Substitutions in a nanobody designed against a bacterial ester cyclase

Target, bacterial ester cyclase (possibly a single domain of the protein): MAGTLEIKELARKLYEDFWTEHDDAVADEIIAADFVDHHVPPEYPPGPEGLRRWAANTRGGFPDFKIKIHRIIAEAEWLACHIEFGGTHTGDFNGIAPTGQYAGAQAISIFRVSEGQFIESWEFADVPGFLEPLGMVLSPVDG

Starting nanobody, numbered sequentially along the chain: QVQLVESGGGLVQPGRSLRLSCAASGYVSDLALRAWYRQAPGKQRELVASIDGYGDADYADSVKGRFTISRDNGKNTVYLQMNSLKPEDTAVYYCNVDRKKYWGQGTQVTVSS

Predicted structure:
Amino acid sequence: MAGTLEIKELARKLYEDFWTEHDDAVADEIIAADFVDHHVPPEYPPGPEGLRRWAANTRGGFPDFKIKIHRIIAEAEWLACHIEFGGTHTGDFNGIAPTGQYAGAQAISIFRVSEGQFIESWEFADVPGFLEPLGMVLSPVDG
Amino acid sequence: QVQLVESGGGLVQPGRSLRLSCAASGYVSDLALRAWYRQAPGKQRELVASIDGYGDADYADSVKGRFTISRDNGKNTVYLQMNSLKPEDTAVYYCNVDRKKYWGQGTQVTVSS
Repeated sequence: MAGTLEIKELARKLYEDFWTEHDDAVADEIIAADFVDHHVPPEYPPGPEGLRRWAANTRGGFPDFKIKIHRIIAEAEWLACHIEFGGTHTGDFNGIAPTGQYAGAQAISIFRVSEGQFIESWEFADVPGFLEPLGMVLSPVDG
Repeated sequence: QVQLVESGGGLVQPGRSLRLSCAASGYVSDLALRAWYRQAPGKQRELVASIDGYGDADYADSVKGRFTISRDNGKNTVYLQMNSLKPEDTAVYYCNVDRKKYWGQGTQVTVSS
């Protein structure tokens, strides 16, 4: 079982090297072939390819997208990461035309690790806070 | 440009202690990760200890309980207190800031009877 130092380094490789510095090859190192990301639509493939496609979609809308780590908590095979992410909305994002606005939000992600690789993840993000700068707000459902 | 200067290495007997210091010149964010790596002859450089911007420290299993990383933001300095040194701790120790971005020149620690 990897120690806390090694497990936390996996999170830093994910957020800093892969997400922020665009080192896409890192995904093959740190993501298991059967990795499941529970917050990503199921049509994305498992493993590193799913992660790369998800990142490409995000970067399409926000080419300067970055992720900042606030805290990493590790215990046994589990990580909990408090992160802050964002970028400038200069491309189309899920049908929203570029607004030129900075959008950012915080999230908590939970990971399970096995044999030095991420095998499973969940994420709980402030999606309304991310979308509000883009002109989107939550409204009550009528009816 | 950030420069990192390590000090405090040397030759010591097993069971003794050393304290390494690393002073940074130039701007480094208080939130950037500070770390110590070491490299023994013929081995790959390995992460020994890290301390994040919130003061949370982590250690390699081989040094837990014996080494302590700490930082002084006012002096822009990070420290490694190395107690109960073993011959296996012999290596060049490198200060690192912001993971792969800024590295010191290294300081030799030799633990020998």

All structures and binding outcomes reported here were computed, and none was measured in an experiment.

1. The predicted effect of D52S/R99N on target engagement was a large reduction relative to the baseline, initially the starting nanobody. Binder Arg99, in CDR3, had formed salt bridges with Glu9, Glu16 and Asp17 on a target helix, while lying against target Arg12 and hydrogen bonding to its backbone. Asp52, in CDR2, had only grazed Arg12. The mutant could not be placed reliably on the target. Asparagine is short and neutral, so loss of the salt bridges was the likelier cause, although the two substitutions were not separated.

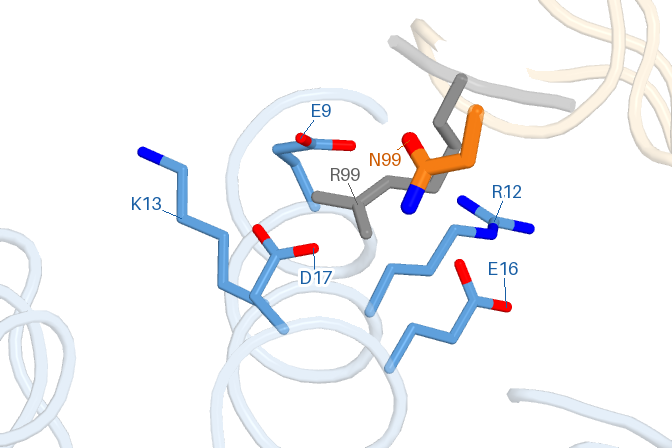
R99N near target Glu9, Arg12, Lys13, Glu16 and Asp17, with the mutant laid onto the baseline pose, the old side chain in gray, the new one in orange and target residues in blue. Only one of the repeated predictions is pictured each time, with dashes for its possible hydrogen bonds; the description keeps to bonds found in a majority of the models.

2. Edited by D56N/R99W, the binder was predicted to bind much less strongly, and no dependable complex was obtained. Binder Asp56, in CDR2, had formed a salt bridge with Arg71 on a target strand, and asparagine kept its shape without its charge. Tryptophan at position 99 offered bulk but no positive charge for the target's acidic cluster. Either change could have accounted for the loss.

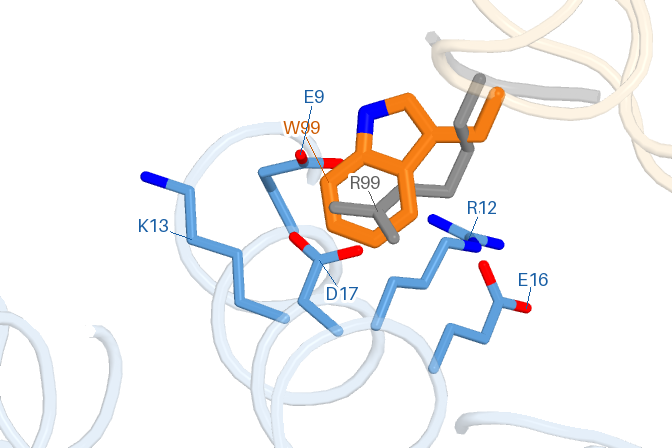
R99W with target Glu9, Arg12, Lys13, Glu16 and Asp17, the mutant superimposed on the baseline pose.

3. When S50D/D58N was introduced into the baseline, predicted binding declined sharply. In CDR2, Asp58 had rested against target Leu5 and Lys8 and formed a salt bridge with the lysine, whereas Ser50 had only brushed Leu5. The mutant's position on the target was uncertain. Neutralizing Asp58 would remove the charge pairing, and the new carboxylate at position 50 may have been poorly suited to the neighborhood of a leucine.

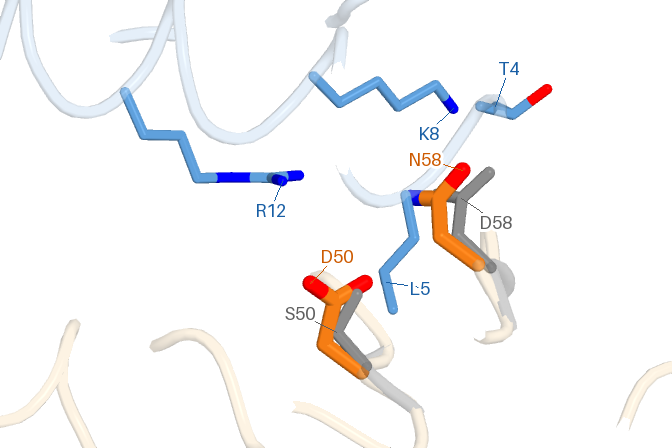
D58N and S50D with target Thr4, Leu5, Lys8 and Arg12, the mutant laid onto the baseline pose.

4. Mutant Y54E/K101Y was computed to be a far looser binder than the baseline, with no well-defined binding mode. The CDR2 residue Tyr54 had hydrogen bonded to target His70 and lain against both His70 and Arg71. Lys101, in CDR3, had made no persistent contact. Glutamate might have been expected to suit Arg71, but it removed the ring and added a negative charge close to binder Asp56. An indirect effect of K101Y on its loop could not be excluded.

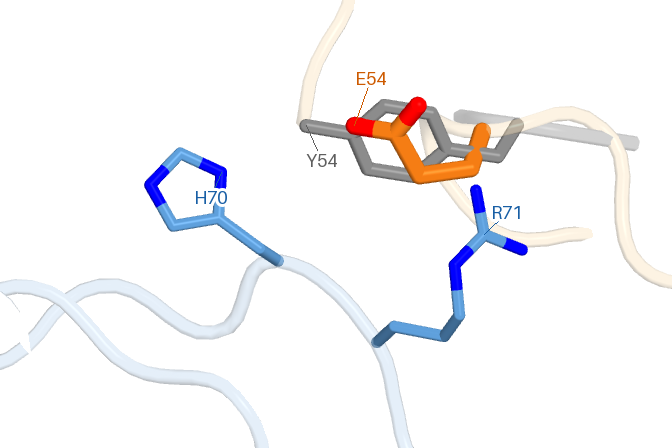
Y54E beside target His70 and Arg71.

5. For a binder taking on D58G, the predicted result was a large loss of binding. Glycine left no side chain to pair with target Lys8 or to cover target Leu5, and the mutant found no reliable placement. This single substitution showed that the modelled interface depended on Asp58, though added backbone flexibility may have contributed alongside the lost contacts.

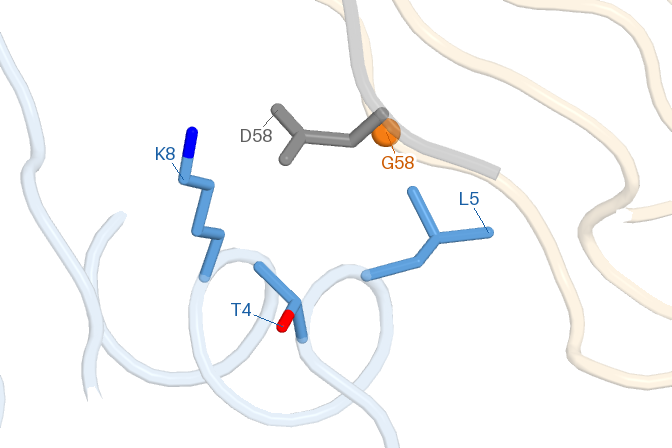
D58G with target Thr4, Leu5 and Lys8.

6. With L31F/Y54K, modelled target engagement fell far below that of the baseline, and the complex was poorly defined. Leu31, in CDR1, had made only marginal contact with target Lys68, and phenylalanine added bulk without a complementary charge. Lysine at position 54 replaced the ring that had lain against target His70 and Arg71 with a positive charge near that arginine. Repulsion was a plausible explanation, but the pair did not isolate it.

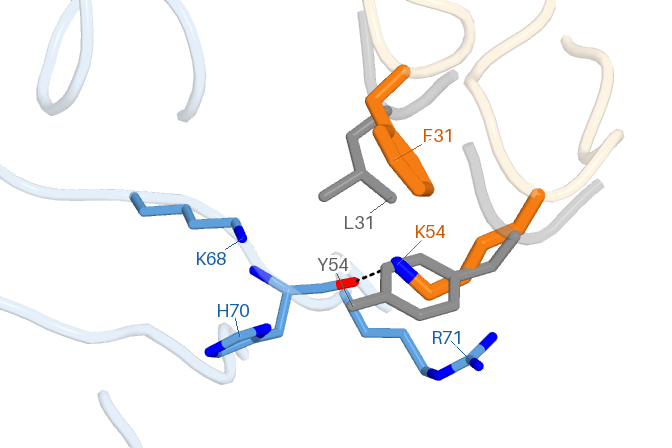
Y54K and L31F with target Lys68, His70 and Arg71.

7. Carrying Y59T, the binder was predicted to bind about as strongly as the baseline. Tyr59, in CDR2, had only skimmed target Leu5, and threonine did the same. The aromatic ring therefore appeared to contribute little at this position. The substitution was not kept.

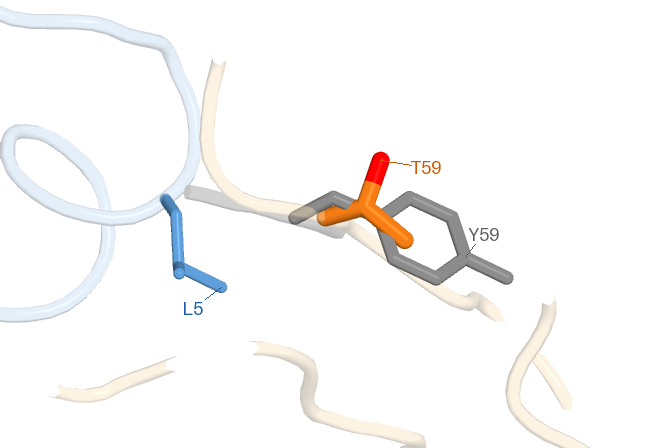
Y59T near target Leu5.

8. When D56N/D58E was introduced, computed binding dropped steeply, and the mutant could not be positioned with any certainty. Asn56 lacked the charge that had paired with target Arg71. Glu58 kept the charge that had paired with target Lys8, but carried it one methylene farther out, which may have spoiled the close fit against Leu5 and Lys8. Retaining an acid at position 58 was thus insufficient, at least with position 56 neutralized.

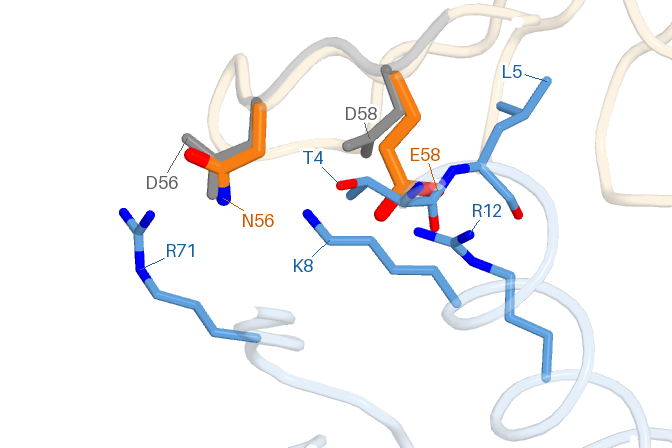
D58E and D56N with target Thr4, Leu5, Lys8, Arg12 and Arg71, the mutant superimposed on the baseline pose.

9. Mutant Y54N/Y59A was computed to be a tighter binder than the baseline. Where Tyr54 had hydrogen bonded to target His70 and lain against it, Asn54 hydrogen bonded to the His70 backbone and kept the contact with Arg71. Ala59, like tyrosine, only skimmed target Leu5. A short, neutral amide is well suited to the backbone of a strand, and the result showed that position 54 did not require a ring. The earlier losses with glutamate and lysine may instead have reflected their charge, their length or the accompanying substitutions. The contacts pointed toward Y54N, but neither change was tested alone. Both were carried forward as the new baseline.

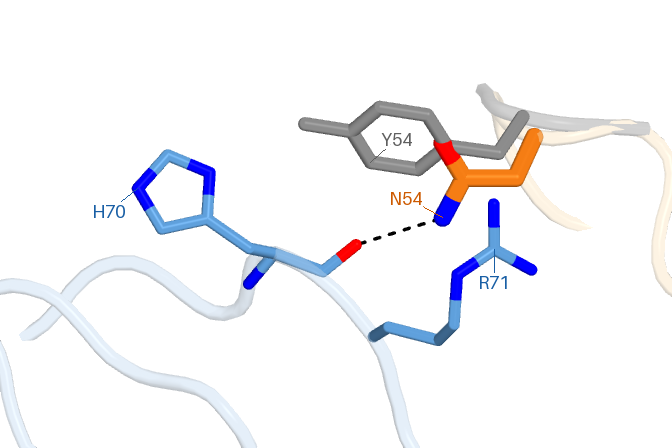
Y54N beside target His70 and Arg71.

10. The predicted effect of L31E/A32S on target engagement was an improvement over the new baseline. In CDR1, the marginal contact of Leu31 with target Lys68 gave way to a salt bridge from Glu31. Position 32 made no lasting contact as either alanine or serine. Pairing a lysine on a target strand with a carboxylate was the apparent source of the gain, although Ser32 may have influenced the loop. Both substitutions entered the baseline.

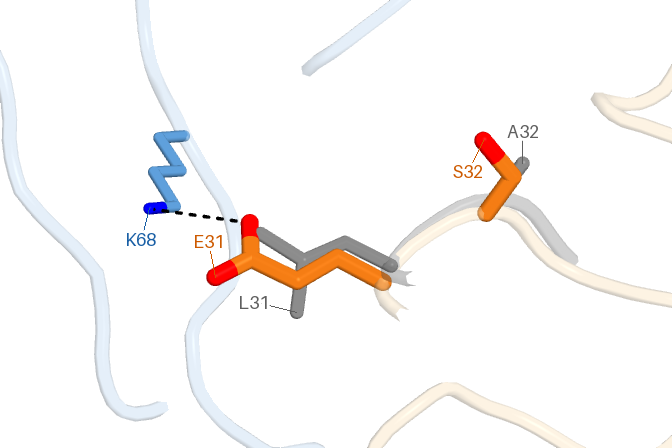
L31E and A32S with target Lys68.

11. Edited by R99I, the binder was predicted to bind far less strongly, and no credible complex emerged. In the current baseline, Arg99 still formed salt bridges with target Glu9, Glu16 and Asp17 and lay against Arg12. Isoleucine could supply hydrophobic contact, but had neither the reach nor the charge to engage the carboxylates. This single substitution isolated the importance of Arg99 and agreed with the earlier results for mutants containing asparagine or tryptophan there.

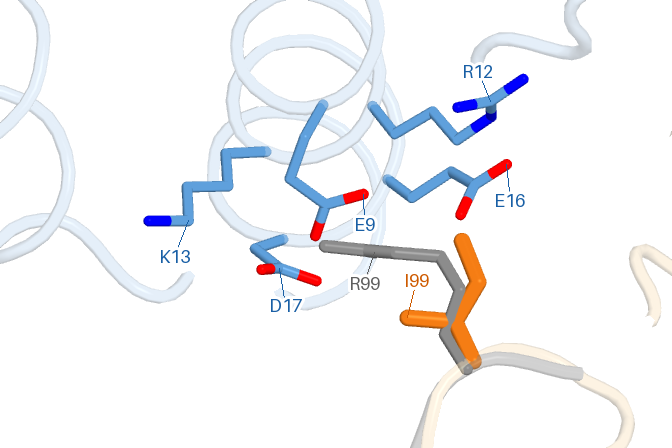
R99I with target Glu9, Arg12, Lys13, Glu16 and Asp17, the mutant laid onto the baseline pose.

12. When S50I/D58Q was introduced into the baseline, predicted binding declined markedly, and the nanobody shifted on the target. Gln58 lost the salt bridge to target Lys8 and made only glancing contact with Leu5 and Glu6. Ser50 had brushed target Leu5 and Arg12, and Ile50 brushed only Leu5. Binder Glu31 left Lys68, formed a salt bridge and a backbone hydrogen bond with target Arg12, and settled against His70. Binder Asn54 lost its hydrogen bond to the His70 backbone, and the framework residue Leu47 lost its contact with Leu5. The new contacts evidently did not compensate. Asp58 may have helped to fix the whole orientation, though the bulkier Ile50 could also have driven the shift.

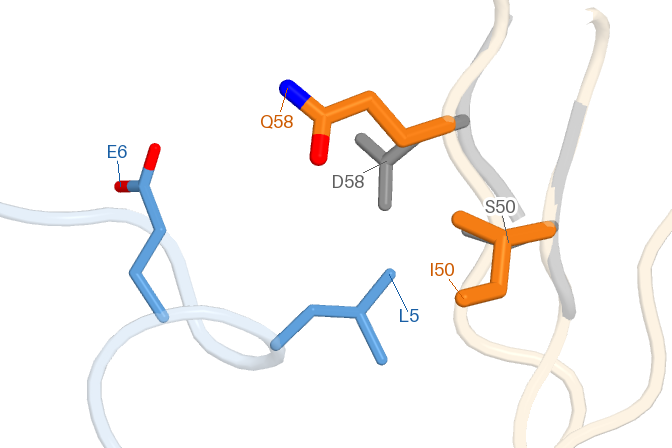
D58Q and S50I with target Leu5 and Glu6, the baseline binder laid onto the mutant's pose.

13. Mutant R99G/K100R was computed to bind much more loosely than the baseline and had no settled position on the target. Glycine removed the side chain that had engaged target Glu9, Glu16 and Asp17. The neighboring CDR3 residue, Lys100, had formed its own salt bridge with Asp17, and arginine preserved that charge. An arginine one position along apparently could not stand in for Arg99, and the effect of K100R alone remained unknown.

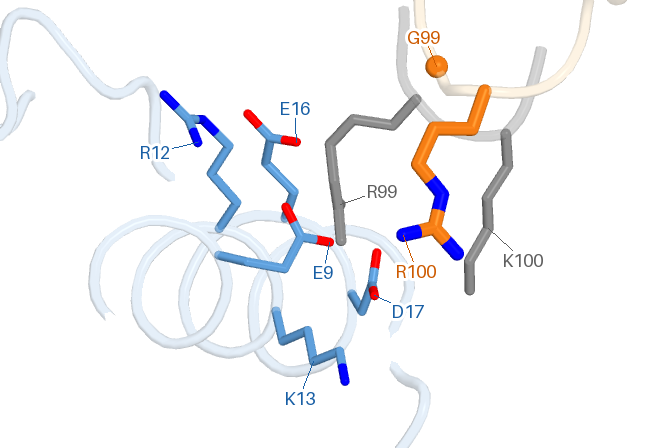
K100R and R99G with target Glu9, Arg12, Lys13, Glu16 and Asp17, the mutant superimposed on the baseline pose.

14. For a binder taking on D58T/R99P, the predicted result was a severe loss of binding, without a trustworthy model of the complex. Thr58 could not form the salt bridge to target Lys8, and Pro99 could not form those to Glu9, Glu16 and Asp17. Proline may also have constrained CDR3. The outcome was consistent with the single substitutions at both positions.

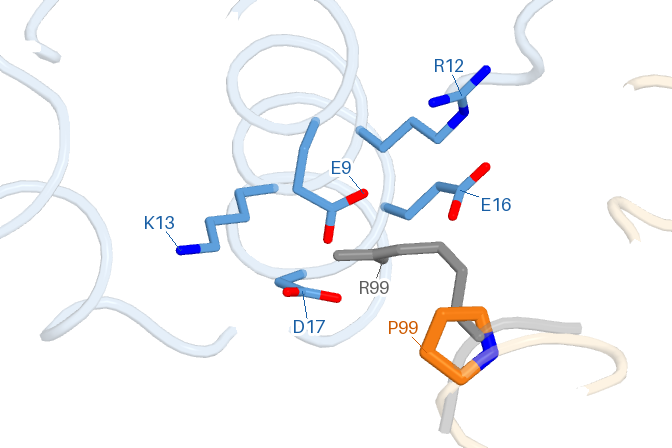
R99P with target Glu9, Arg12, Lys13, Glu16 and Asp17, the mutant laid onto the baseline pose.

15. With R34Y, modelled target engagement improved relative to the baseline. Neither Arg34 nor Tyr34, in CDR1, made sustained contact with the target, and the only gain noted was that binder Asp58 now lay against target Thr4. The contacts did not clearly explain the improvement, which may have arisen from a small adjustment within the nanobody. The substitution was kept.

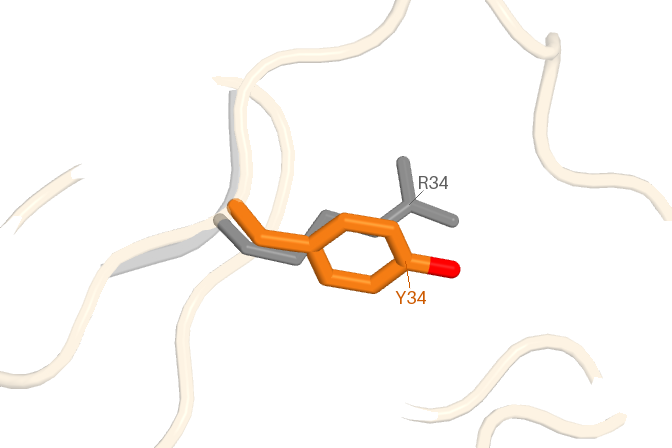
R34Y, with no target residue close enough to be drawn.

The best design was this last mutant, which carried L31E/A32S/R34Y/Y54N/Y59A. It was predicted to bind far better than the starting nanobody, and its interface was modelled with confidence.

Final nanobody: QVQLVESGGGLVQPGRSLRLSCAASGYVSDESLYAWYRQAPGKQRELVASIDGNGDADAADSVKGRFTISRDNGKNTVYLQMNSLKPEDTAVYYCNVDRKKYWGQGTQVTVSS

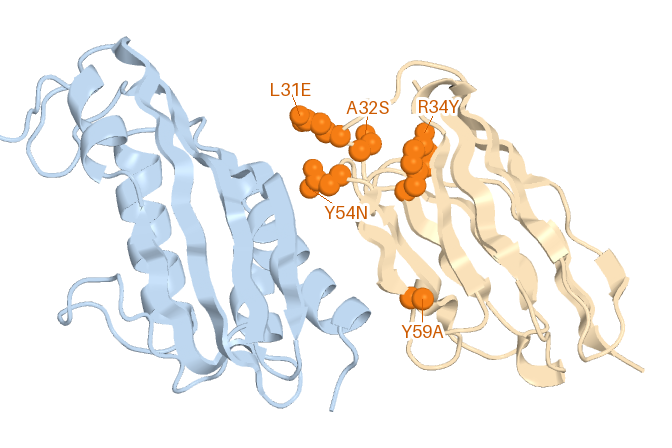
The whole final complex, with the target in pale blue, the binder in pale orange and the side chains that differ from the start as orange spheres.

Overall, the predictions favored a binder that matched the charges of the target's helix and nearby strands. The clearest requirements were a long, positive arginine at binder position 99, facing target Glu9, Glu16 and Asp17, and a short, acidic aspartate at position 58, paired with target Lys8. In the final model, Asp58 also lay against Thr4 and Leu5 and hydrogen bonded to Thr4 and the Leu5 backbone. Binder Lys100 added a salt bridge to Asp17, and the framework residue Lys64 hydrogen bonded to Thr4. Binder Leu33 and Leu47, which were never varied, provided nonpolar contact with Arg12 and Leu5, respectively.

Along the strands, the predictions favored acidic side chains opposite the target's basic ones, with binder Glu31 facing Lys68 and Asp56 facing Arg71, and a small neutral amide at position 54 for the His70 backbone. These preferences rested on paired substitutions and were less certain. Tyrosine was preferred to arginine at position 34, away from direct contact, and position 59 tolerated smaller residues. The predictions argued most firmly against replacing Arg99 or Asp58 and, more tentatively, against neutralizing Asp56, placing a charge at position 54 or enlarging Ser50.